The target is EsaM, a protein from Pseudomonadota; the sequence used here may be just one domain of it.

Target sequence: MDLQWQRQTELWLRLMGASPQPSANSLTLNRGRDRVFLEQDQGRARLTLARSLPVPQRQPTLLRLLQLLQPEAGGGIPLRTWLAGDALWISAAAPPDSGAEQWTELARRQRRLLDRVMENPNENGQ

Starting sequence of the 64-residue minibinder: MKKETKEFIKKALEKNGESALRDYLYQLKSLESMLEDEELSEEDKEKVREFIEATKQAIKEAEQ

Backbone model:
């Protein structure tokens, strides 16, 4: 176990407001219909959000998200998205020398983007 | 096919390598699955085909 990875994942859990967990190469947080994953992937952190969606919302949400992601979404970090199981997935590799604070911001950005795509019409214009 | 979409994906593949490729392959499977949905409009199917073509072309160019 990489000691720096252990230190940063412990800090990440705290920044996300989660209970302490044993350090691992892959951690999962459950937040209602959302699952947030932190994984060590090829020497980088990978942040993934999976949100369970009702069947009628899955394909329209993916298409809307893809239209938003292509030019500017993700703040300079490429985000990828797909459907698997009952959920829409958004994932990105964090920058190579990033730590828990950058990982937390990336996870929050993924959630905010998905919330925006899924907001009802009365909330999308505000 | 929009050139801007292809170039964005190509840059993402260059920047994130195998991690990005894995994700775009999952994305392709999702998009190809959407084309089989009878309730998707022809307008939306065309958008999906455009994403599929842009993604496939970007992967091909990144392998060079």
């Amino acid at each position: 176990m990489d000691l720096q990875w252990q230190r940063q994942t412990e800090l990440w859990l705290r920044l996300m407001g989660a209970s302490p967990q044993p350090s691992a190469n892959s951690l999962t947080l459950n937040r209602g219909r959302d699952r947030v994953f932190l994984e060590q992937d090829q020497g980088r952190a990978r942040l993934t959000l999976a949100r369970s969606l009702p069947v009628p919302q899955r394909q329209p949400t993916l298409l809307r998200l893809l239209q938003l992601l292509q030019p500017e979404a993700g703040g300079g970090i490429p985000l990828r998205t797909w459907l698997a199981g009952d959920a829409l997935w958004i994932s990105a590799a964090a920058p190579p020398d990033s730590g828990a604070e950058q990982w937390t911001e990336l996870a929050r950005r993924q959630r905010r983007l998905l919330d925006r795509v899924m907001e009802n019409p009365n909330e999308n214009g505000q | 096919m929009k050139k801007e979409t292809k170039e964005f994906i190509k840059k993402a593949l260059e920047k994130n390598g195998e991690s990005a490729l894995r994700d775009y392959l999952y994305q392709l499977k999702s998009l190809e699955s959407m084309l089989e949905d009878e309730e998707l409009s022809e307008e939306d199917k065309e958008k999906v085909r455009e994403f599929i073509e842009a993604t496939k072309q970007a992967i091909k160019e990144a392998e060079q």

The site on EsaM comprises a helix (Gln59, Leu62, Leu63, Leu66, Gln67, Leu69), a loop (Gln70, Pro71, Pro78, Leu79) and strands bearing Asp41, Arg44, Arg46, Arg80 and Trp82. The binder's first helix meets the loop, its second runs from the strands to the target helix, and its third also rests on that helix. All structures and binding effects are computed rather than measured, and may be mistaken.

Each variant is made from, and compared with, the parent sequence, meaning the best design up to that point.

## Variant 1: Phe8 to tyrosine

With tyrosine in place of Phe8, in the binder's first helix, the predicted change in binding is a large increase. Phenylalanine lies against target Gln70 and Pro71. Tyrosine keeps both contacts, reaches Pro78 and hydrogen-bonds to the Leu79 backbone, suggesting that a polar group suits this loop. Elsewhere, binder Ser19 gains a hydrogen bond to target Asp41, while binder Gln27 loses one to the backbone of target Thr81. The substitution is carried forward.

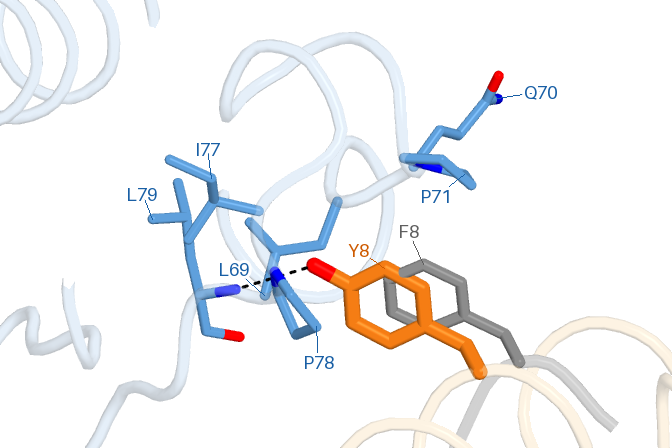
Tyrosine in place of Phe8 near target Gln70, Pro71, Pro78 and Leu79, with the old side chain gray, the new one orange and target residues blue. Throughout, dashed lines are the polar contacts of just the one model drawn; the text follows the consensus of the predictions, so the two can differ.

## Variant 2: Tyr26 to glutamate

Glutamate in place of Tyr26, in the second helix, yields a binder predicted to grip the target far less firmly. The tyrosine rests against target Trp82, an aromatic surface that a charged carboxylate would probably cover poorly. The variant cannot be placed reliably on the target, so its contacts are unknown.

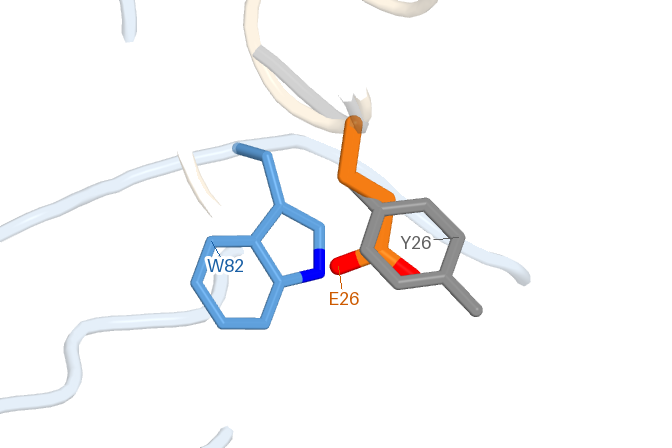
Glutamate in place of Tyr26, overlaid on the earlier design's pose beside target Trp82.

## Variant 3: Val48 to serine

All told, the variant with serine in place of Val48 is expected to bind much more weakly. This third-helix valine sits against target Leu63, which the smaller, polar serine only grazes. Loss of hydrophobic packing is the likely cause, even though binder Met34 now reaches that leucine.

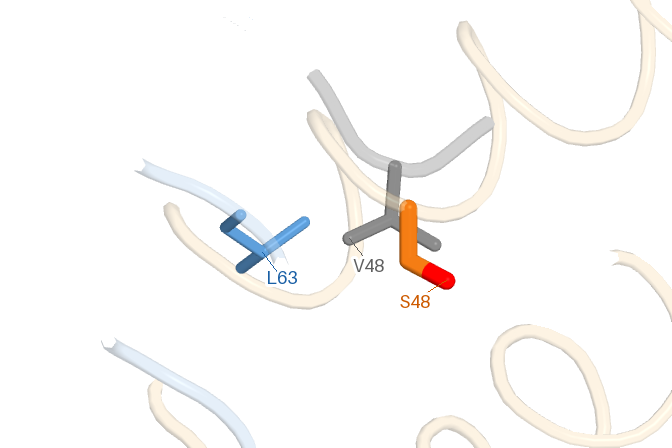
Serine in place of Val48, beside target Leu63.

## Variant 4: Arg22 to lysine

As long as it carries lysine in place of Arg22, the binder is predicted to underperform the parent sequence. The second-helix arginine forms a salt bridge with target Asp41, despite the like charge of target Arg46 nearby. Lysine keeps the charge but makes no lasting contact, so arginine's reach and broad guanidinium group may matter.

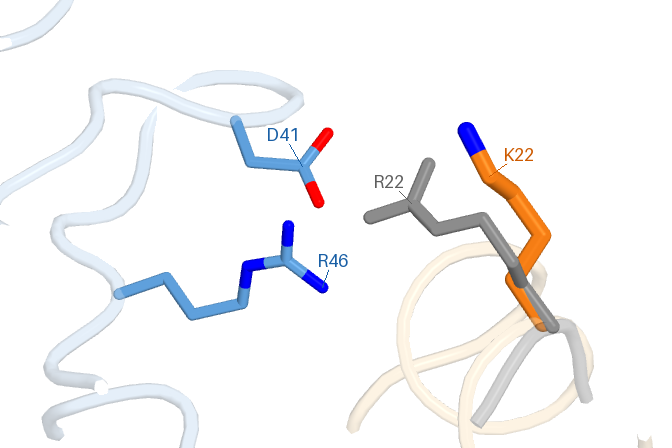
Lysine in place of Arg22, with target Asp41 and Arg46.

## Variant 5: Asn16 to aspartate

Aspartate in place of Asn16, on the binder's first helix, sends predicted binding sharply up. Asparagine hydrogen-bonds to target Arg80, whereas aspartate forms salt bridges with both Arg44 and Arg80 and fits against Arg80 and Ala93. Adding negative charge with little change in size appears well suited to this basic patch. Binder Tyr8 also gains contact with target Leu69. The parent sequence now carries both Tyr8 and Asp16.

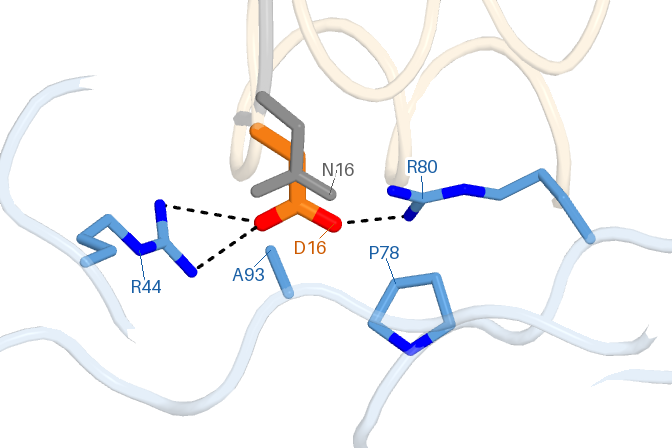
Aspartate in place of Asn16, among target Arg44, Pro78, Arg80 and Ala93.

## Variant 6: Met34 to isoleucine

For isoleucine in place of Met34, in the second helix, the computed change in binding is a decrease. Both side chains touch target Gln59, but binder Phe51 loses contact with target Leu63. The stiffer, branched isoleucine may disturb neighboring packing that flexible methionine accommodates.

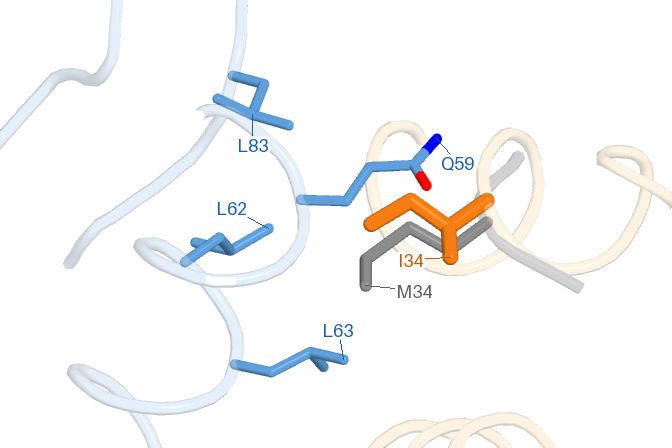
Isoleucine in place of Met34, near target Gln59, Leu62, Leu63 and Leu83.

## Variant 7: Tyr24 to asparagine

Asparagine in place of Tyr24, in the second helix, gives a binder with a far weaker modelled hold on the target. Packing against target Arg80 gives way to a hydrogen bond. Binder Leu13, Ser19 and Arg22 gain polar contacts, but binder Tyr8 loses target Leu69 and Leu79, and the backbone of binder Lys15 loses its bond to target Arg44. Tyrosine's particular shape may help seat the binder.

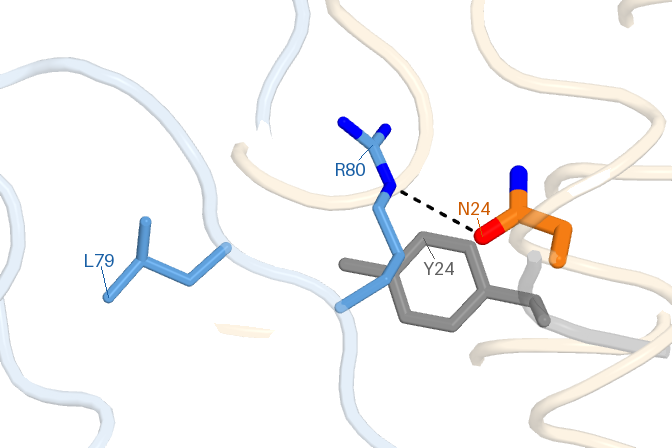
Asparagine in place of Tyr24, beside target Leu79 and Arg80.

## Variant 8: Tyr8 to serine

Overall, the variant with serine in place of Tyr8 is predicted to bind about as well as the parent sequence. Serine gives up the ring's packing and the hydrogen bond to target Leu79, and only brushes Pro71. Binder Ala20 gains contact with target Arg80. The contacts do not explain this tolerance, although Asp16 may now make position 8 less important. Tyr8 is retained.

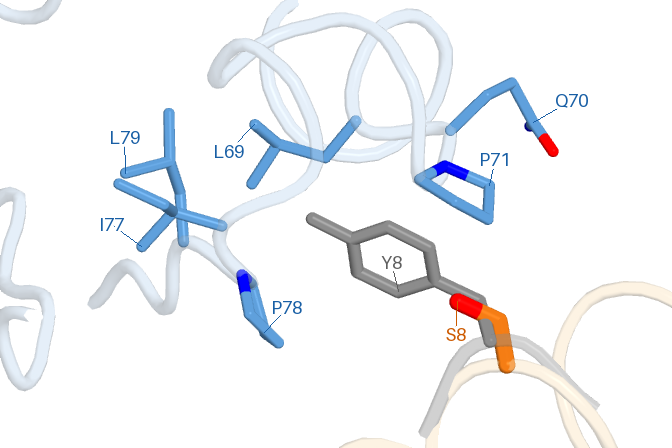
Serine in place of Tyr8, near target Leu69, Gln70, Pro71 and Leu79.

## Variant 9: Asp23 to lysine

With lysine in place of Asp23, the binder is expected to fall far short of the parent sequence. This second-helix aspartate forms salt bridges with target Arg46 and Arg80 and lies against Arg80 and Trp82. No dependable bound arrangement emerges for lysine, whose positive charge presumably turns attraction into repulsion.

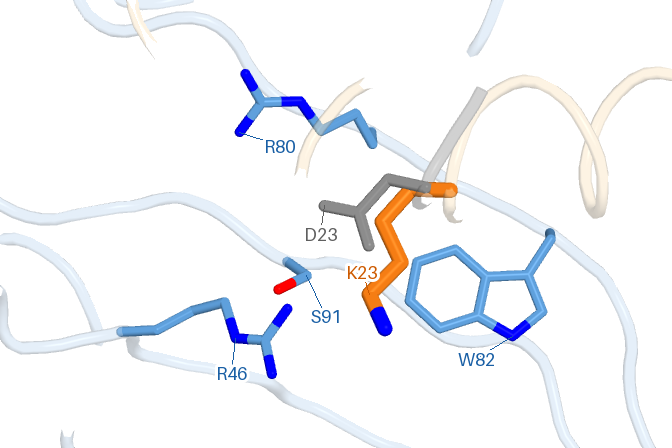
Lysine in place of Asp23, with target Arg46, Arg80, Trp82 and Ser91.

## Variant 10: Ala20 to leucine

Leucine in place of Ala20, on the binder's second helix, brings predicted binding steeply down. Alanine scarcely reaches target Arg80, while leucine presses against it. Binder Asp16 loses its packing with target Arg80 and Ala93, and binder Arg22 its salt bridge, although binder Gln27 regains its hydrogen bond. The added bulk probably crowds the charged contacts.

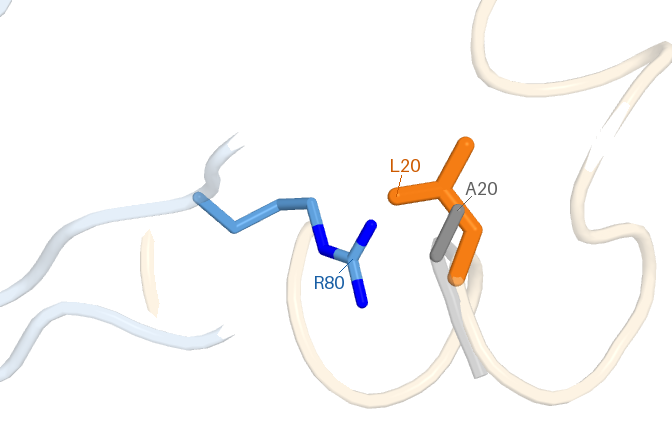
Leucine in place of Ala20, beside target Arg80.

## Variant 11: Tyr8 to glutamine

For glutamine in place of Tyr8, the predicted change in binding is essentially none. Glutamine keeps contact with target Pro71 but not Leu69, Gln70 or Leu79, and binder Ala20 again meets target Arg80. An aromatic ring seems unnecessary here in this background. The parent sequence is unchanged.

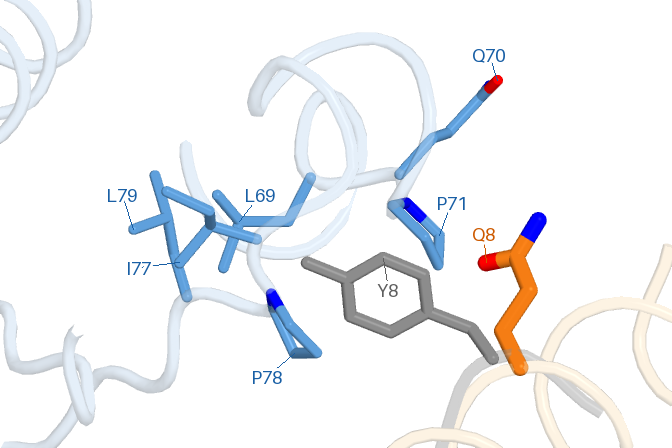
Glutamine in place of Tyr8, near target Leu69, Gln70, Pro71 and Leu79.

## Variant 12: Glu18 to threonine

Threonine in place of Glu18 yields a binder computed to grip the target about as firmly as before. Either residue makes only glancing contact with target Gln42, consistent with a second-helix position at the rim of the interface. The substitution is not kept.

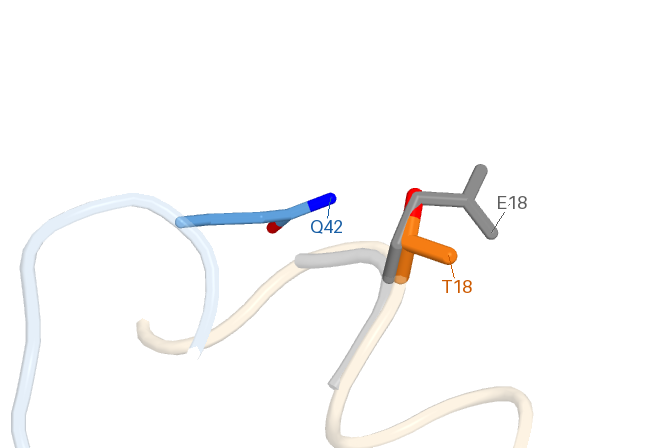
Threonine in place of Glu18, beside target Gln42.

## Variant 13: Tyr24 to tryptophan

On balance, the variant with tryptophan in place of Tyr24 is predicted to bind far more weakly. Tryptophan still lies against target Arg80, but the salt bridge from binder Arg22 to target Asp41 disappears. Aromatic character alone seems insufficient, and the larger ring may shift how the helix sits.

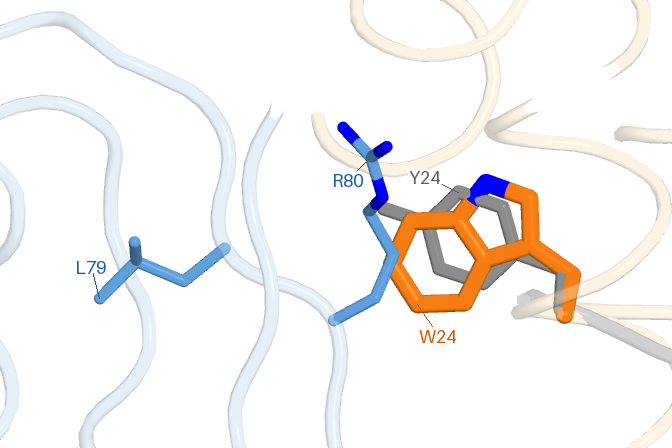
Tryptophan in place of Tyr24, beside target Leu79 and Arg80.

## Variant 14: Tyr8 to tryptophan

With tryptophan in place of Tyr8, predicted binding tracks the parent sequence closely. Tryptophan hydrogen-bonds to the target backbone at Leu69 instead of Leu79 and covers Pro71 and Pro78, while binder Ala20 meets target Arg80. The loop appears to accept quite different side chains. Tyr8 stays.

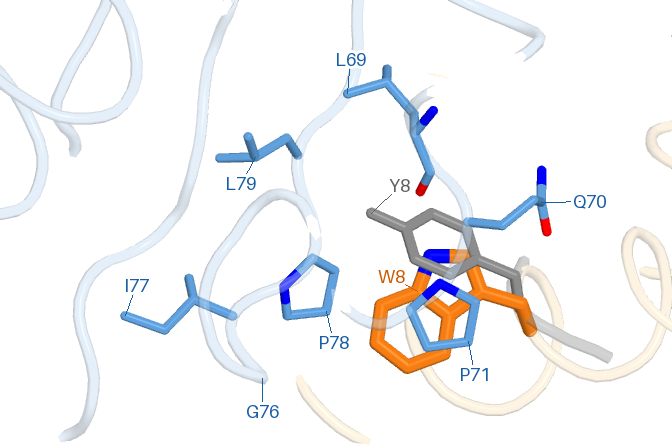
Tryptophan in place of Tyr8, near target Leu69, Pro71, Pro78 and Leu79.

## Variant 15: Lys47 to leucine

Leucine in place of Lys47, on the binder's third helix, leaves modelled binding roughly flat. Leucine keeps lysine's contact with target Leu63 and adds Gln67. Binder Thr5 gains target Gln70, while binder Tyr8 loses target Pro71. Lysine's hydrocarbon stem may already supply enough packing, and it is retained.

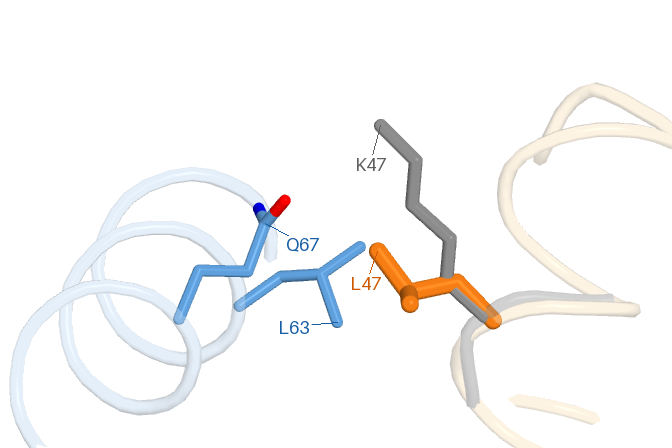
Leucine in place of Lys47, with target Leu63 and Gln67.

## Variant 16: Leu31 to phenylalanine

For phenylalanine in place of Leu31, in the second helix, the expected change in binding is a large decrease. Leucine meets target Leu66, and phenylalanine reaches Leu62 as well. Binder Gln27 trades its packing against target Leu66 for a hydrogen bond to the Thr81 backbone, and binder Ala20 meets target Arg80. Despite the added contacts, the ring may be too bulky for this space.

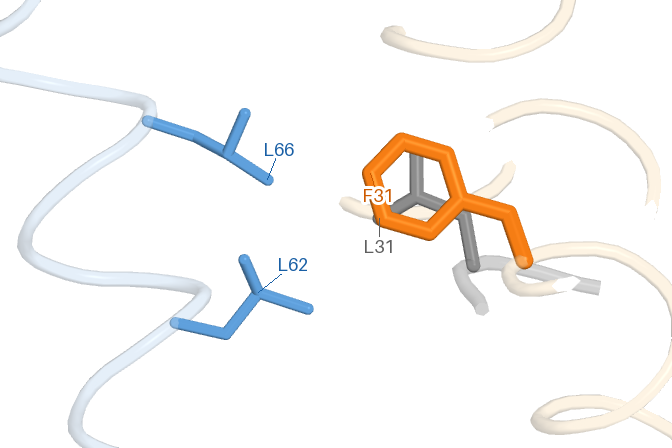
Phenylalanine in place of Leu31, with target Leu62 and Leu66.

## Variant 17: Glu4 to serine

Serine in place of Glu4 produces a binder predicted to hold the target about as firmly as the parent sequence does. The first-helix glutamate has no persistent partner, and serine merely skims target Gln70, so little seems to be at stake. The substitution is not adopted.

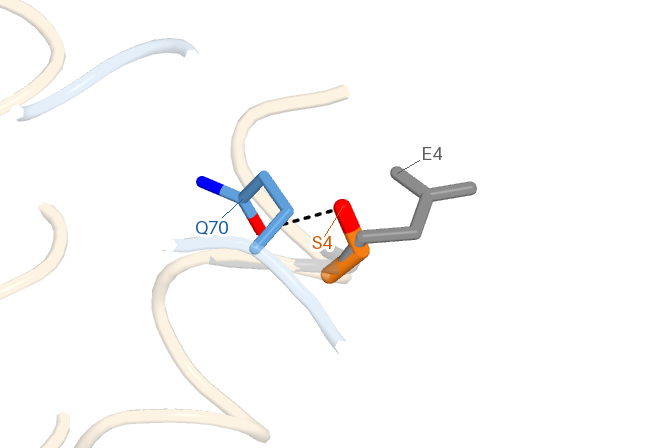
Serine in place of Glu4, beside target Gln70.

## Variant 18: Tyr24 to aspartate

All told, the variant with aspartate in place of Tyr24 is computed to bind much more weakly. Aspartate keeps contact with target Arg80 and adds a salt bridge to it, and binder Leu13 and Ser19 gain contacts. As with asparagine, however, binder Tyr8 loses target Leu69 and Leu79, and binder Lys15 loses target Arg44. A favorable charge apparently cannot replace tyrosine's fit.

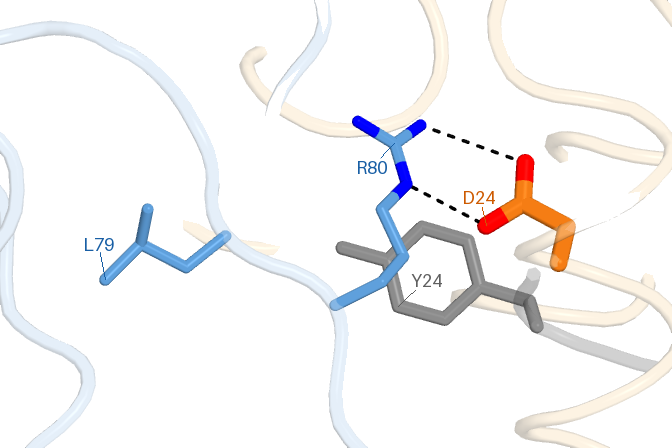
Aspartate in place of Tyr24, beside target Leu79 and Arg80.

## Variant 19: Ala12 to tryptophan

When it carries tryptophan in place of Ala12, the binder is predicted to underperform the parent sequence by a wide margin. Both residues contact target Pro78, but binder Tyr8 loses target Leu69, Gln70 and Leu79, while the backbone of binder Ser19 gains a hydrogen bond to target Arg46. The large ring probably wedges the first helix away from the loop.

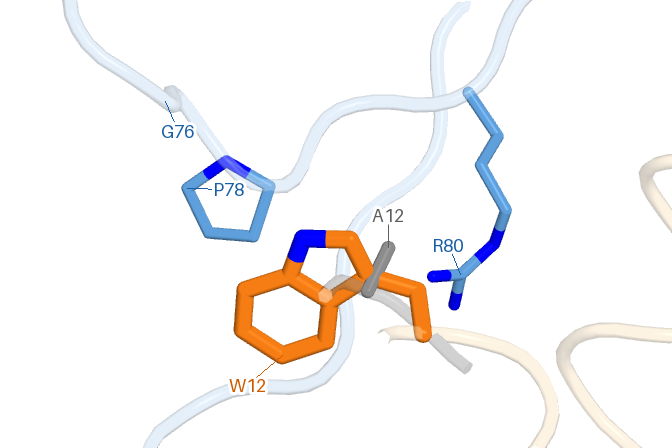
Tryptophan in place of Ala12, near target Gly76, Pro78 and Arg80.

## Final design and target preferences

The best design is variant 5, with tyrosine in place of Phe8 and aspartate in place of Asn16. It is predicted to bind far better than the starting design, and its interface is modelled with confidence.

Final sequence: MKKETKEYIKKALEKDGESALRDYLYQLKSLESMLEDEELSEEDKEKVREFIEATKQAIKEAEQ

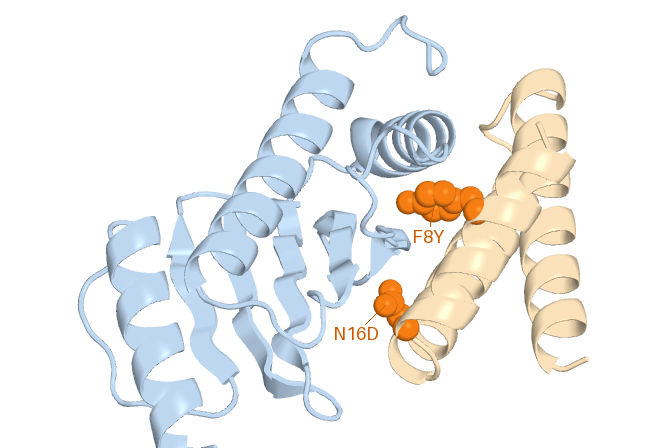
The final complex, with the target pale blue, the binder pale orange and the substituted binder side chains Tyr8 and Asp16 as orange spheres.

The predictions favor acidic side chains at binder positions 16 and 23, facing target Arg44, Arg46 and Arg80, and arginine at position 22 to pair with target Asp41. They also favor closely fitted packing: binder Tyr24 on target Arg80, binder Tyr26 on target Trp82, and binder Leu31, Met34 and Val48 along the target helix. At position 8, tyrosine is preferred to phenylalanine, but with Asp16 present, serine, glutamine and tryptophan serve about equally well. Positions 4, 18 and 47 each tolerate the one substitution tried.

The binder changes to avoid, on these predictions, are positive charge at position 23, added bulk at 12, 20 or 31, smaller polar residues at 26 or 48, and even the conservative lysine at 22 or isoleucine at 34. Tyr24 is best left in place, since every replacement tried fares far worse, including one that gains a salt bridge.